The binder covers a patch of strands and neighbouring loops, where hydrophobic side chains lie among charged ones, on a bacterial 4Fe-4S ferredoxin-type domain-containing protein. Every structure and binding effect described here is a model prediction, and none has been measured.

The target sequence is: MPSKMALVDYKRCHPEKCNSGVCAAALACSHKLLKQEAPYEIPMTDPFLCQGCGDCVRACPLKAIKIVKM

The starting binder, a nanobody, is: QVQLQESGGGLVQAGGSLRLSCAASGRTDSIDYMGWFRQAPGKEREFVAAIDLLYGITKYVDSVKGRFTISRDNSKNTVYLEMNSLKPEDTAVYYCGAVVFDDDPDRLEYEVKYWGQGTQVTVSS

Structure prediction before any mutation:
């Protein structure tokens, strides 16, 4: 099976529109593959440990997290 | 339509360096990510590196971290893979790929939309 990665669509990600600038998708990822260094910063992903659970996708109110099949 | 053309592959001894290029043409303003993938004989294609075209944030597979660098030119139409400290295990056909996210907020799964033809990298011991 091809691997899956969670990637941020940065055209949709606007941390200034999130509650207190906090990325809900980063908080929802139990494997810590999506991280935000500080409030109001764009989040970053690690492409390797994503199992495609979808928690980050469901948590983002701006629908900025996408799953890409490789 | 987007066309991707790789170049820069070749034969190099272990410990050597190569720089791959991927030139994108056509409607390139829609591309969200560009990346490099590789396929060794008898193996599935694997991810190597990617860069987003808005902020330039880079991602790498662990086996190449510290050895490979993905970058882009100022026009955002060409991405590079600088490969240093090459090992025989890096031998593969290297492909450039491009990801395009569309405007449908309900579409959550995507694939690499455009692929190049590939360029061979061979690392001899």
């Amino acid at each position: 099976m091809p691997s899956k990665m969670a990637l941020v669509d940065y055209k949709r990600c606007h941390p200034e529109k999130c509650n207190s600038g906090v990325c809900a998708a980063a908080l929802a990822c139990s494997h810590k593959l999506l991280k935000q260094e500080a409030p109001y910063e764009i989040p970053m992903t690690d492409p390797f440990l994503c199992q495609g659970c979808g928690d980050c996708v469901r948590a983002c109110p701006l629908k900025a997290i996408k799953i890409v099949k490789m | 339509q987007v066309q991707l053309q790789e170049s820069g592959g070749g034969l190099v001894q272990a410990g050597g360096s190569l720089r791959l290029s991927c030139a994108a043409s056509g409607r390139t303003d829609s591309i969200d990510y560009m990346g490099w993938f590789r396929q060794a004989p008898g193996k599935e294609r694997e991810f190597v590196a990617a860069i987003d075209l808005l902020y330039g944030i880079t991602k790498y597979v662990d086996s190449v971290k510290g050895r490979f660098t993905i970058s882009r030119d100022n026009s955002k139409n060409t991405v590079y893979l600088e490969m240093n400290s090459l090992k025989p295990e890096d031998t593969a056909v290297y492909y450039c790929g491009a990801v395009v996210f569309d405007d449908d907020p309900d579409r959550l799964e995507y694939e690499v939309k455009y692929w190049g033809q590939g360029t061979q990298v061979t690392v001899s011991s």

Numbering runs sequentially along each chain, without an antibody scheme. At the start, the binder's CDR1 meets target Leu7, Val8 and Lys11, CDR2 gathers around target Tyr10, and CDR3 follows the target strand from Lys66 to Lys69. Each design modifies the running best, initially this sequence.

Against the target, the L54Y+K59M+P105Y form is predicted to perform better than the start, and it becomes the running best. In CDR2, Met59 gives up lysine's hydrogen bonds to target Thr45 and lies against the target's hydrophobic Met5 and Leu7. Binder Tyr54 keeps target Tyr10 and adds Lys11, while Tyr105 in CDR3 settles against target Arg12 and Lys63. This design alone cannot apportion the credit.

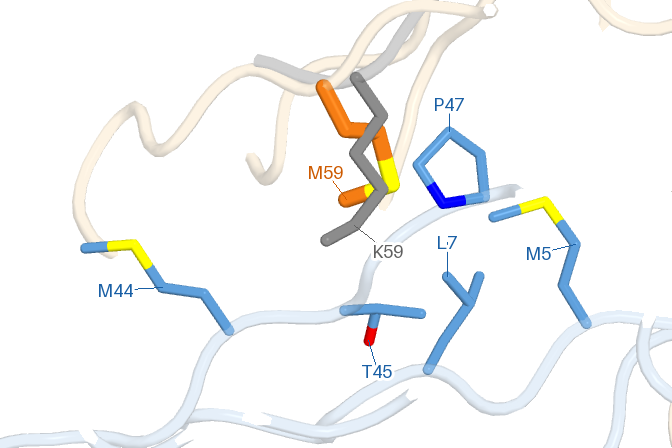
K59M beside target Met5, Leu7 and Thr45, with the old side chain gray, the new one orange and target residues blue. Throughout, dashed lines are the polar contacts of just the one model drawn; the description keeps to bonds found in a majority of the models.

Due to D32F+D102E, the predicted interaction is undermined. Binder Asp32 sits near the like charge of target Asp9 but forms a salt bridge with Lys11. Phenylalanine touches both without pairing charges, so the lost bridge may be the cost. Binder position 102 only grazes target Arg12 either way.

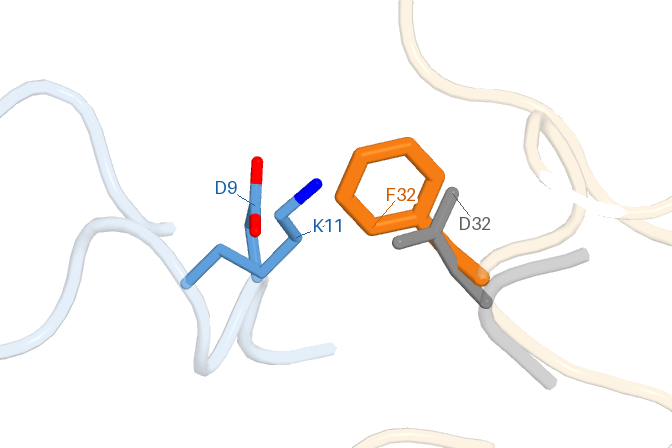
D32F with target Asp9 and Lys11.

For the F101Y+Y110L variant, predicted binding deteriorates. In CDR3, Phe101 rests on target Asp9, Lys66 and Val68. Tyrosine gains hydrogen bonds to the backbone of target Leu7 and Val8 but leaves Val68, perhaps a poor trade. Binder Leu110 retains tyrosine's contact with target Lys66 and its backbone bonds to Ile67 and Lys69.

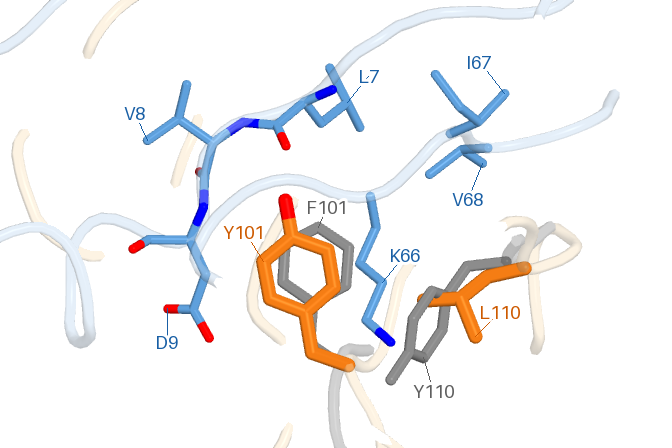
F101Y+Y110L among target Leu7 to Asp9 and Lys66 to Val68.

Computationally, the binder carrying F101V+Y110R binds very unfavorably compared with the running best. Binder Val101 scarcely reaches target Lys66, and the ring's other contacts vanish, the likeliest cause. Binder Arg110 keeps the backbone bonds and adds target Val68, although it also puts a positive charge beside Lys66.

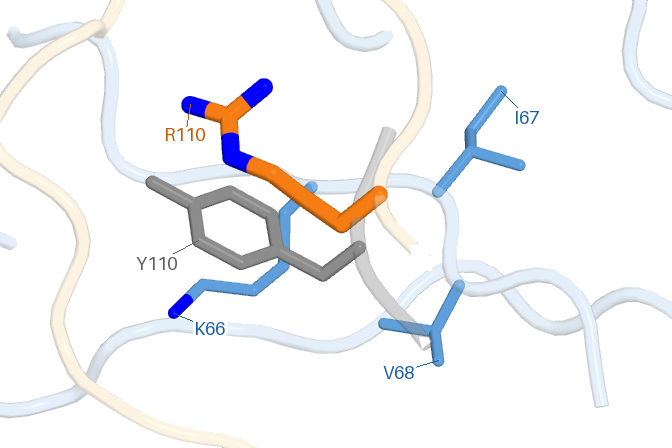
Y110R with target Lys66, Ile67 and Val68.

Against the target, the D52P+L108I form is expected to perform worse than the running best. Binder Pro52 touches target Tyr10 as aspartate does, and binder Ile108 picks up target Val57 while keeping its backbone bond to Ile67. These contacts do not explain the decline.

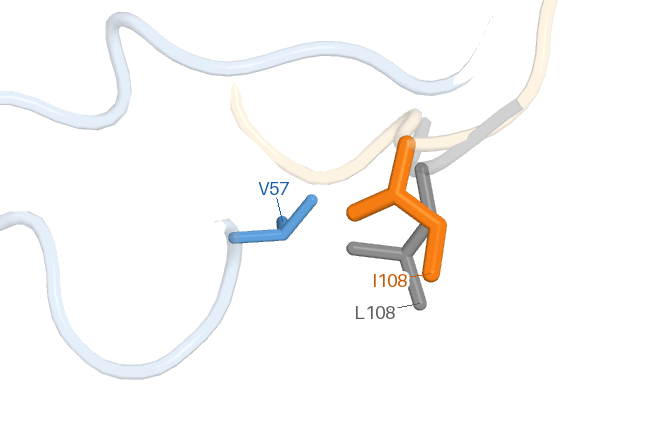
L108I next to target Val57.

With Y54L+Y105P, the predicted interaction is essentially undisturbed, and the running best stays. These reversions remove the tyrosines' packing on target Lys11, Arg12 and Lys63, while CDR3 finds other polar contacts, including a salt bridge from Asp106 to target Lys63. Only K59M now differs from the start, which points to it as the source of the earlier gain.

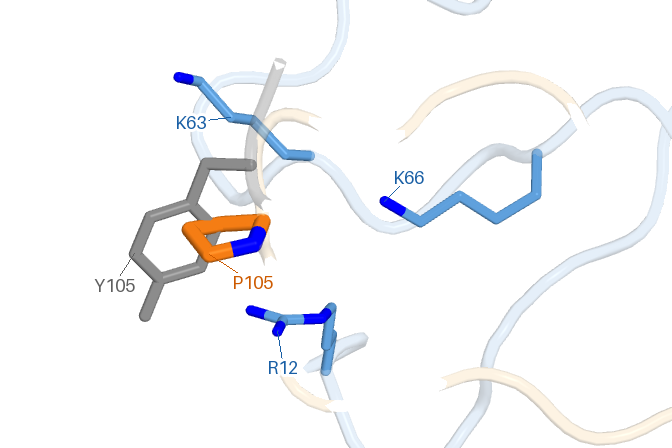
Y105P with target Arg12, Lys63 and Lys66.

For the Y54S+V112T variant, modelled binding deteriorates. The binder's small Ser54 hardly reaches target Tyr10 and Lys11. In CDR3, Thr112 gains a backbone bond to target Lys69 but loses valine's contact with Met70. Either loss of nonpolar contact could be responsible.

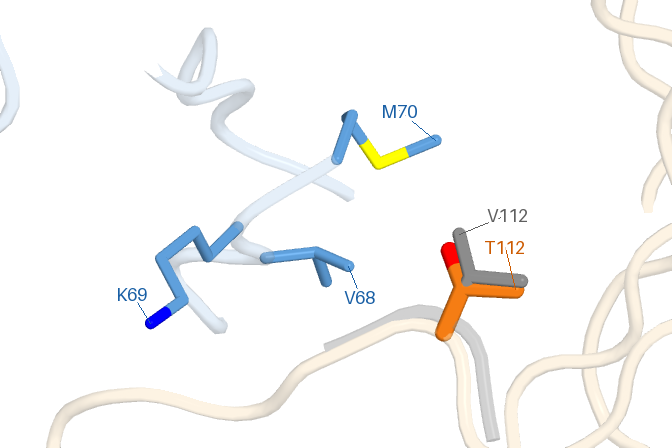
V112T with target Val68, Lys69 and Met70.

Computationally, the binder carrying Y54L+M59K binds unfavorably compared with the running best. Binder Leu54 again loses target Lys11, while Lys59 recovers its hydrogen bonds to target Thr45 and leaves Met5. Since Leu54 is tolerated alongside Met59, the inference is that methionine's hydrophobic fit is worth more than lysine's polar bonds.

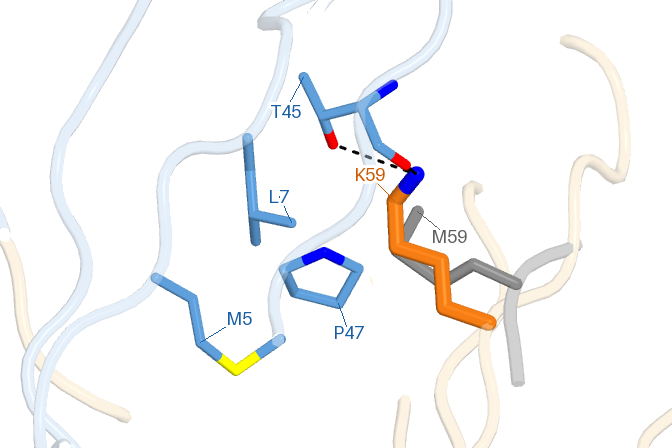
M59K among target Met5, Leu7, Thr45 and Pro47.

Against the target, the Y54A+F101K form is predicted to perform far worse than the running best. Neither new side chain holds a steady contact, and binder Leu108 loses its backbone bond to target Ile67. Lysine at binder position 101 might seem a partner for target Asp9, but a flexible, charged chain apparently cannot stand in for the ring.

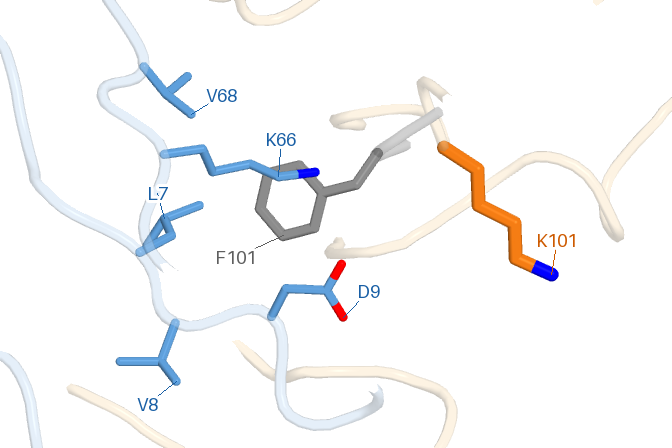
F101K with target Leu7, Asp9, Lys66 and Val68.

Due to Y33M+Y105W, the modelled interaction is severely undermined. In CDR1, Met33 still touches target Leu7 but lacks tyrosine's hydrogen bond to the Val8 backbone. Binder Trp105 keeps target Arg12 and Lys63 and adds Leu62. The missing bond is the more obvious suspect, though tryptophan's bulk may also matter.

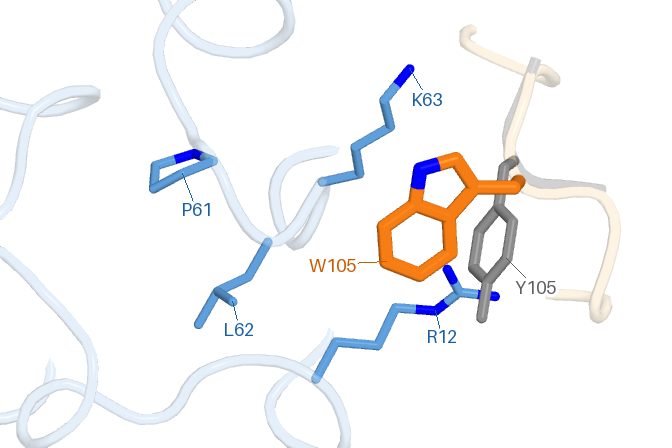
Y105W with target Arg12, Leu62 and Lys63.

For the I57L+L108P variant, predicted binding improves, and both replacements are carried forward. In CDR2, Leu57 touches the same target Tyr10, Ile42 and Met44 as isoleucine. Binder Pro108 gains target Val57 and keeps the backbone bond to Ile67. Ile108 also reaches Val57, in a design that fares worse, so that contact alone guarantees nothing. Proline may help by stiffening CDR3, or leucine by fitting more closely.

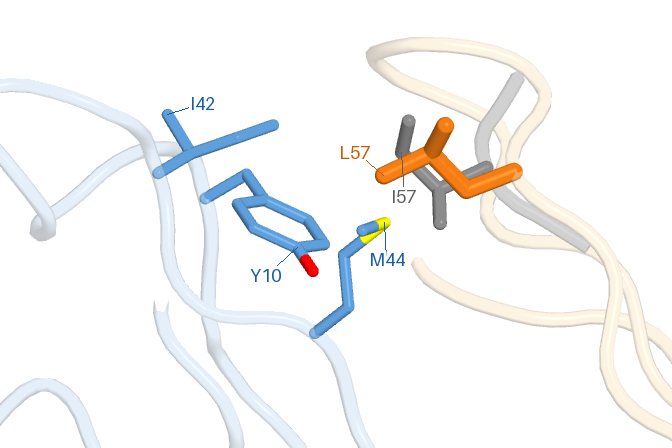
I57L with target Tyr10, Ile42 and Met44.

Computationally, the binder carrying Y54P+Y55R+Y110W binds unfavorably compared with the running best. Binder Pro54 loses target Tyr10, whereas Arg55 retains both Tyr10 and Ile42. Binder Trp110 adds target Val68, but binder residues 107 and 108 lose their backbone bonds to target Lys66 and Ile67. Both loops give something up, so the cause is uncertain.

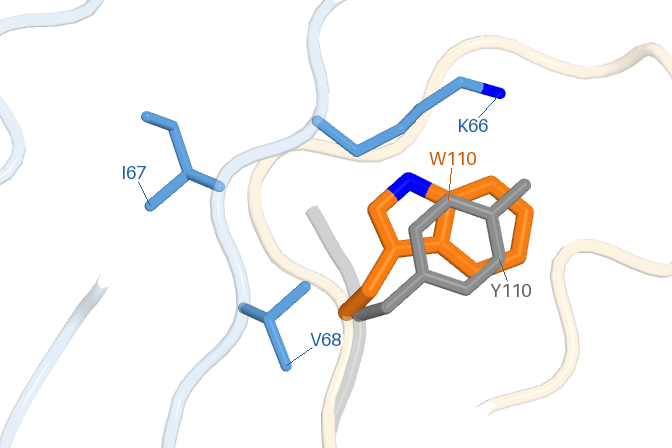
Y110W with target Lys66, Ile67 and Val68.

Against the target, the D32I+D102V form is expected to perform far worse than the running best. Binder Ile32 touches target Asp9 but forfeits the Lys11 salt bridge, and binder Val102 merely brushes target Lys66. As with phenylalanine at 32, the charge pair appears to be missed, though position 102 changes in both designs.

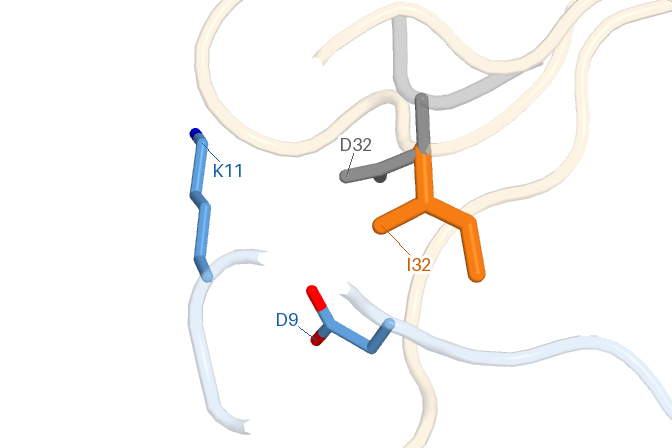
D32I with target Asp9 and Lys11.

Due to M59Q+F101Q+R107D, the predicted interaction is badly undermined. No reliable bound arrangement emerges, so new contacts cannot be read. Polar glutamines replace binder Met59, which lies on target Leu7, Thr45 and Pro47, and Phe101, plausibly weakening both hydrophobic footholds. The charge also reverses at binder position 107, whose backbone had bonded to target Lys66.

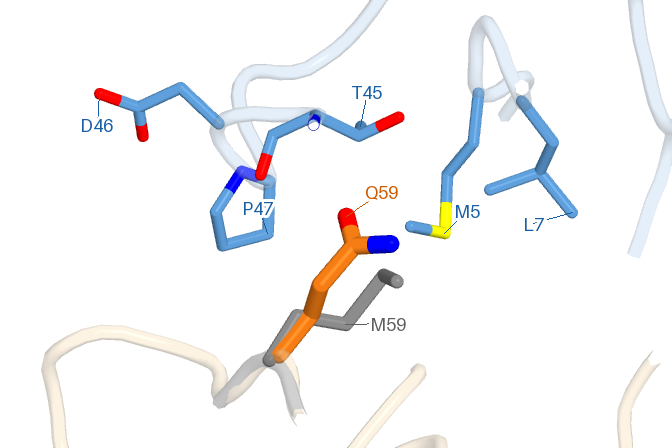
M59Q laid onto the earlier design's pose, near target Met5, Leu7, Thr45 and Pro47.

For the Y55R+R107D variant, modelled binding persists about unchanged, and neither replacement is kept. Binder Arg55 covers target Tyr10 and Ile42 as tyrosine does, presumably using its long aliphatic stem. Binder Asp107 loses the bond to target Lys66, while Asp103 gains a salt bridge with target Arg12. This tolerance suggests that the glutamines drive the preceding loss.

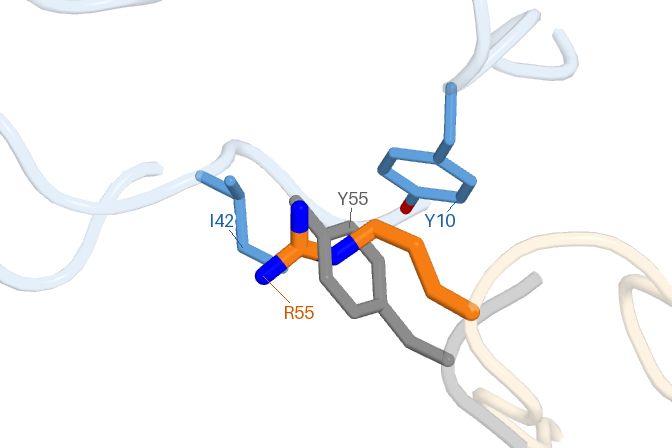
Y55R with target Tyr10 and Ile42.

Computationally, the binder carrying Y33L+F101M+Y105R binds much less favorably than the running best. Binder Leu33 loses the bond to target Val8, and Arg105 finds no steady contact where tyrosine had a backbone bond to target Arg12. Binder Met101 touches target Leu7, Val8, Asp9 and Lys66 but leaves Val68, so broad contact there does not rescue the combination.

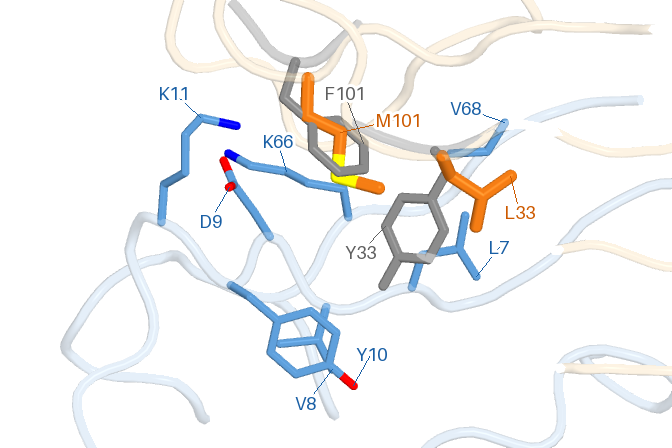
F101M and Y33L with target Leu7, Val8, Asp9, Lys66 and Val68.

Against the target, the D52E+E109Y form is predicted to perform better than the running best, and takes its place. Binder Glu52 keeps the contact with target Tyr10. In CDR3, Tyr109 lies against target Ile67, which glutamate hardly reaches. A ring suits that hydrophobic side chain and may explain the gain, although neither replacement is tested alone.

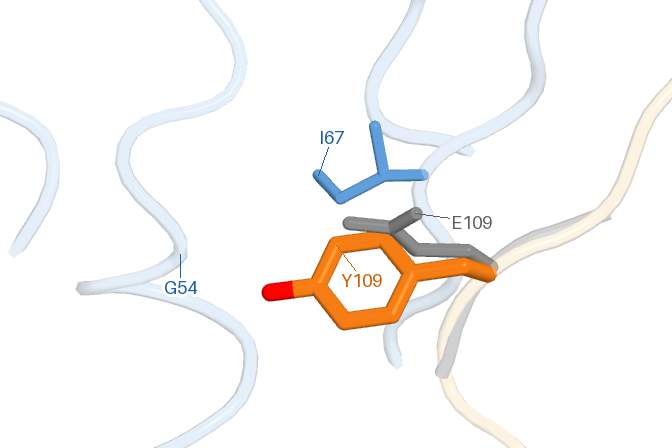
E109Y with target Gly54 and Ile67.

Due to E52R+F101V+Y109Q, the modelled interaction is severely undermined, and no dependable pose is found. The binder reverses a charge beside target Tyr10 and gives up the rings that rest on target Val68 and Ile67. F101V again accompanies a large loss, but its share cannot be separated.

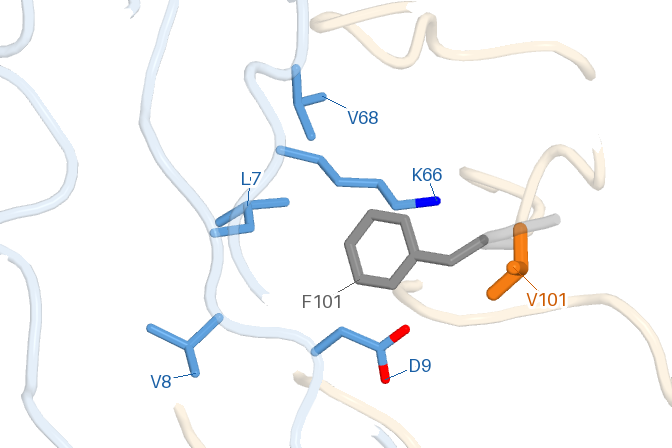
F101V with target Leu7, Asp9, Lys66 and Val68.

For the Y33F+F101N variant, predicted binding deteriorates sharply, again without a trustworthy pose. Binder Phe33 lacks the hydroxyl that presumably bonds to target Val8, and Asn101 puts a small polar group in place of a ring. Either could loosen the centre of the interface.

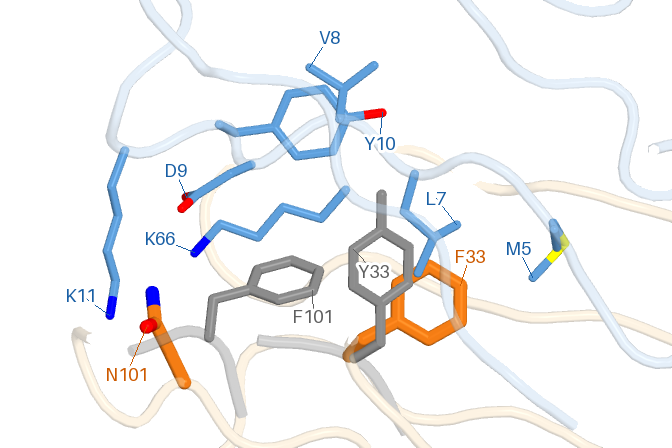
F101N and Y33F with target Leu7, Val8, Asp9 and Lys66.

The overall best design carries D52E+L54Y+I57L+K59M+P105Y+L108P+E109Y. It is predicted to bind far better than the start, with a confidently modelled interface.

Its sequence is: QVQLQESGGGLVQAGGSLRLSCAASGRTDSIDYMGWFRQAPGKEREFVAAIELYYGLTMYVDSVKGRFTISRDNSKNTVYLEMNSLKPEDTAVYYCGAVVFDDDYDRPYYEVKYWGQGTQVTVSS

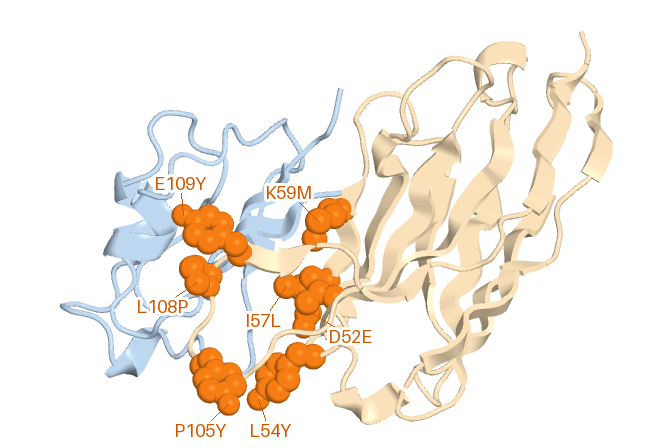
The final complex, with the target pale blue, the binder pale orange and side chains that differ from the start as orange spheres.

At the centre of the interface, the predictions favor binder Phe101 against target Asp9, Lys66 and Val68, and binder Tyr33 on target Leu7 with a hydrogen bond to the Val8 backbone. Every design replacing either fares worse, although always with other replacements present. The same caution applies to binder Asp32, paired with target Lys11.

In CDR2, they favor methionine over lysine at 59, facing target Met5 and Leu7, and substantial side chains at 54, 55 and 57 around target Tyr10. In CDR3, they favor keeping the backbone bonds along target Lys66 to Lys69, with the binder's Pro108 on target Val57, Tyr109 on Ile67, Tyr110 on Lys66 and Val112 on Met70. Binder positions 55, 105 and 107 appear more forgiving. The predictions argue against shrinking binder position 54 below leucine, making position 32 hydrophobic, or trading hydrophobic packing at 59, 101 or 112 for polar groups, even when a new hydrogen bond comes with the trade.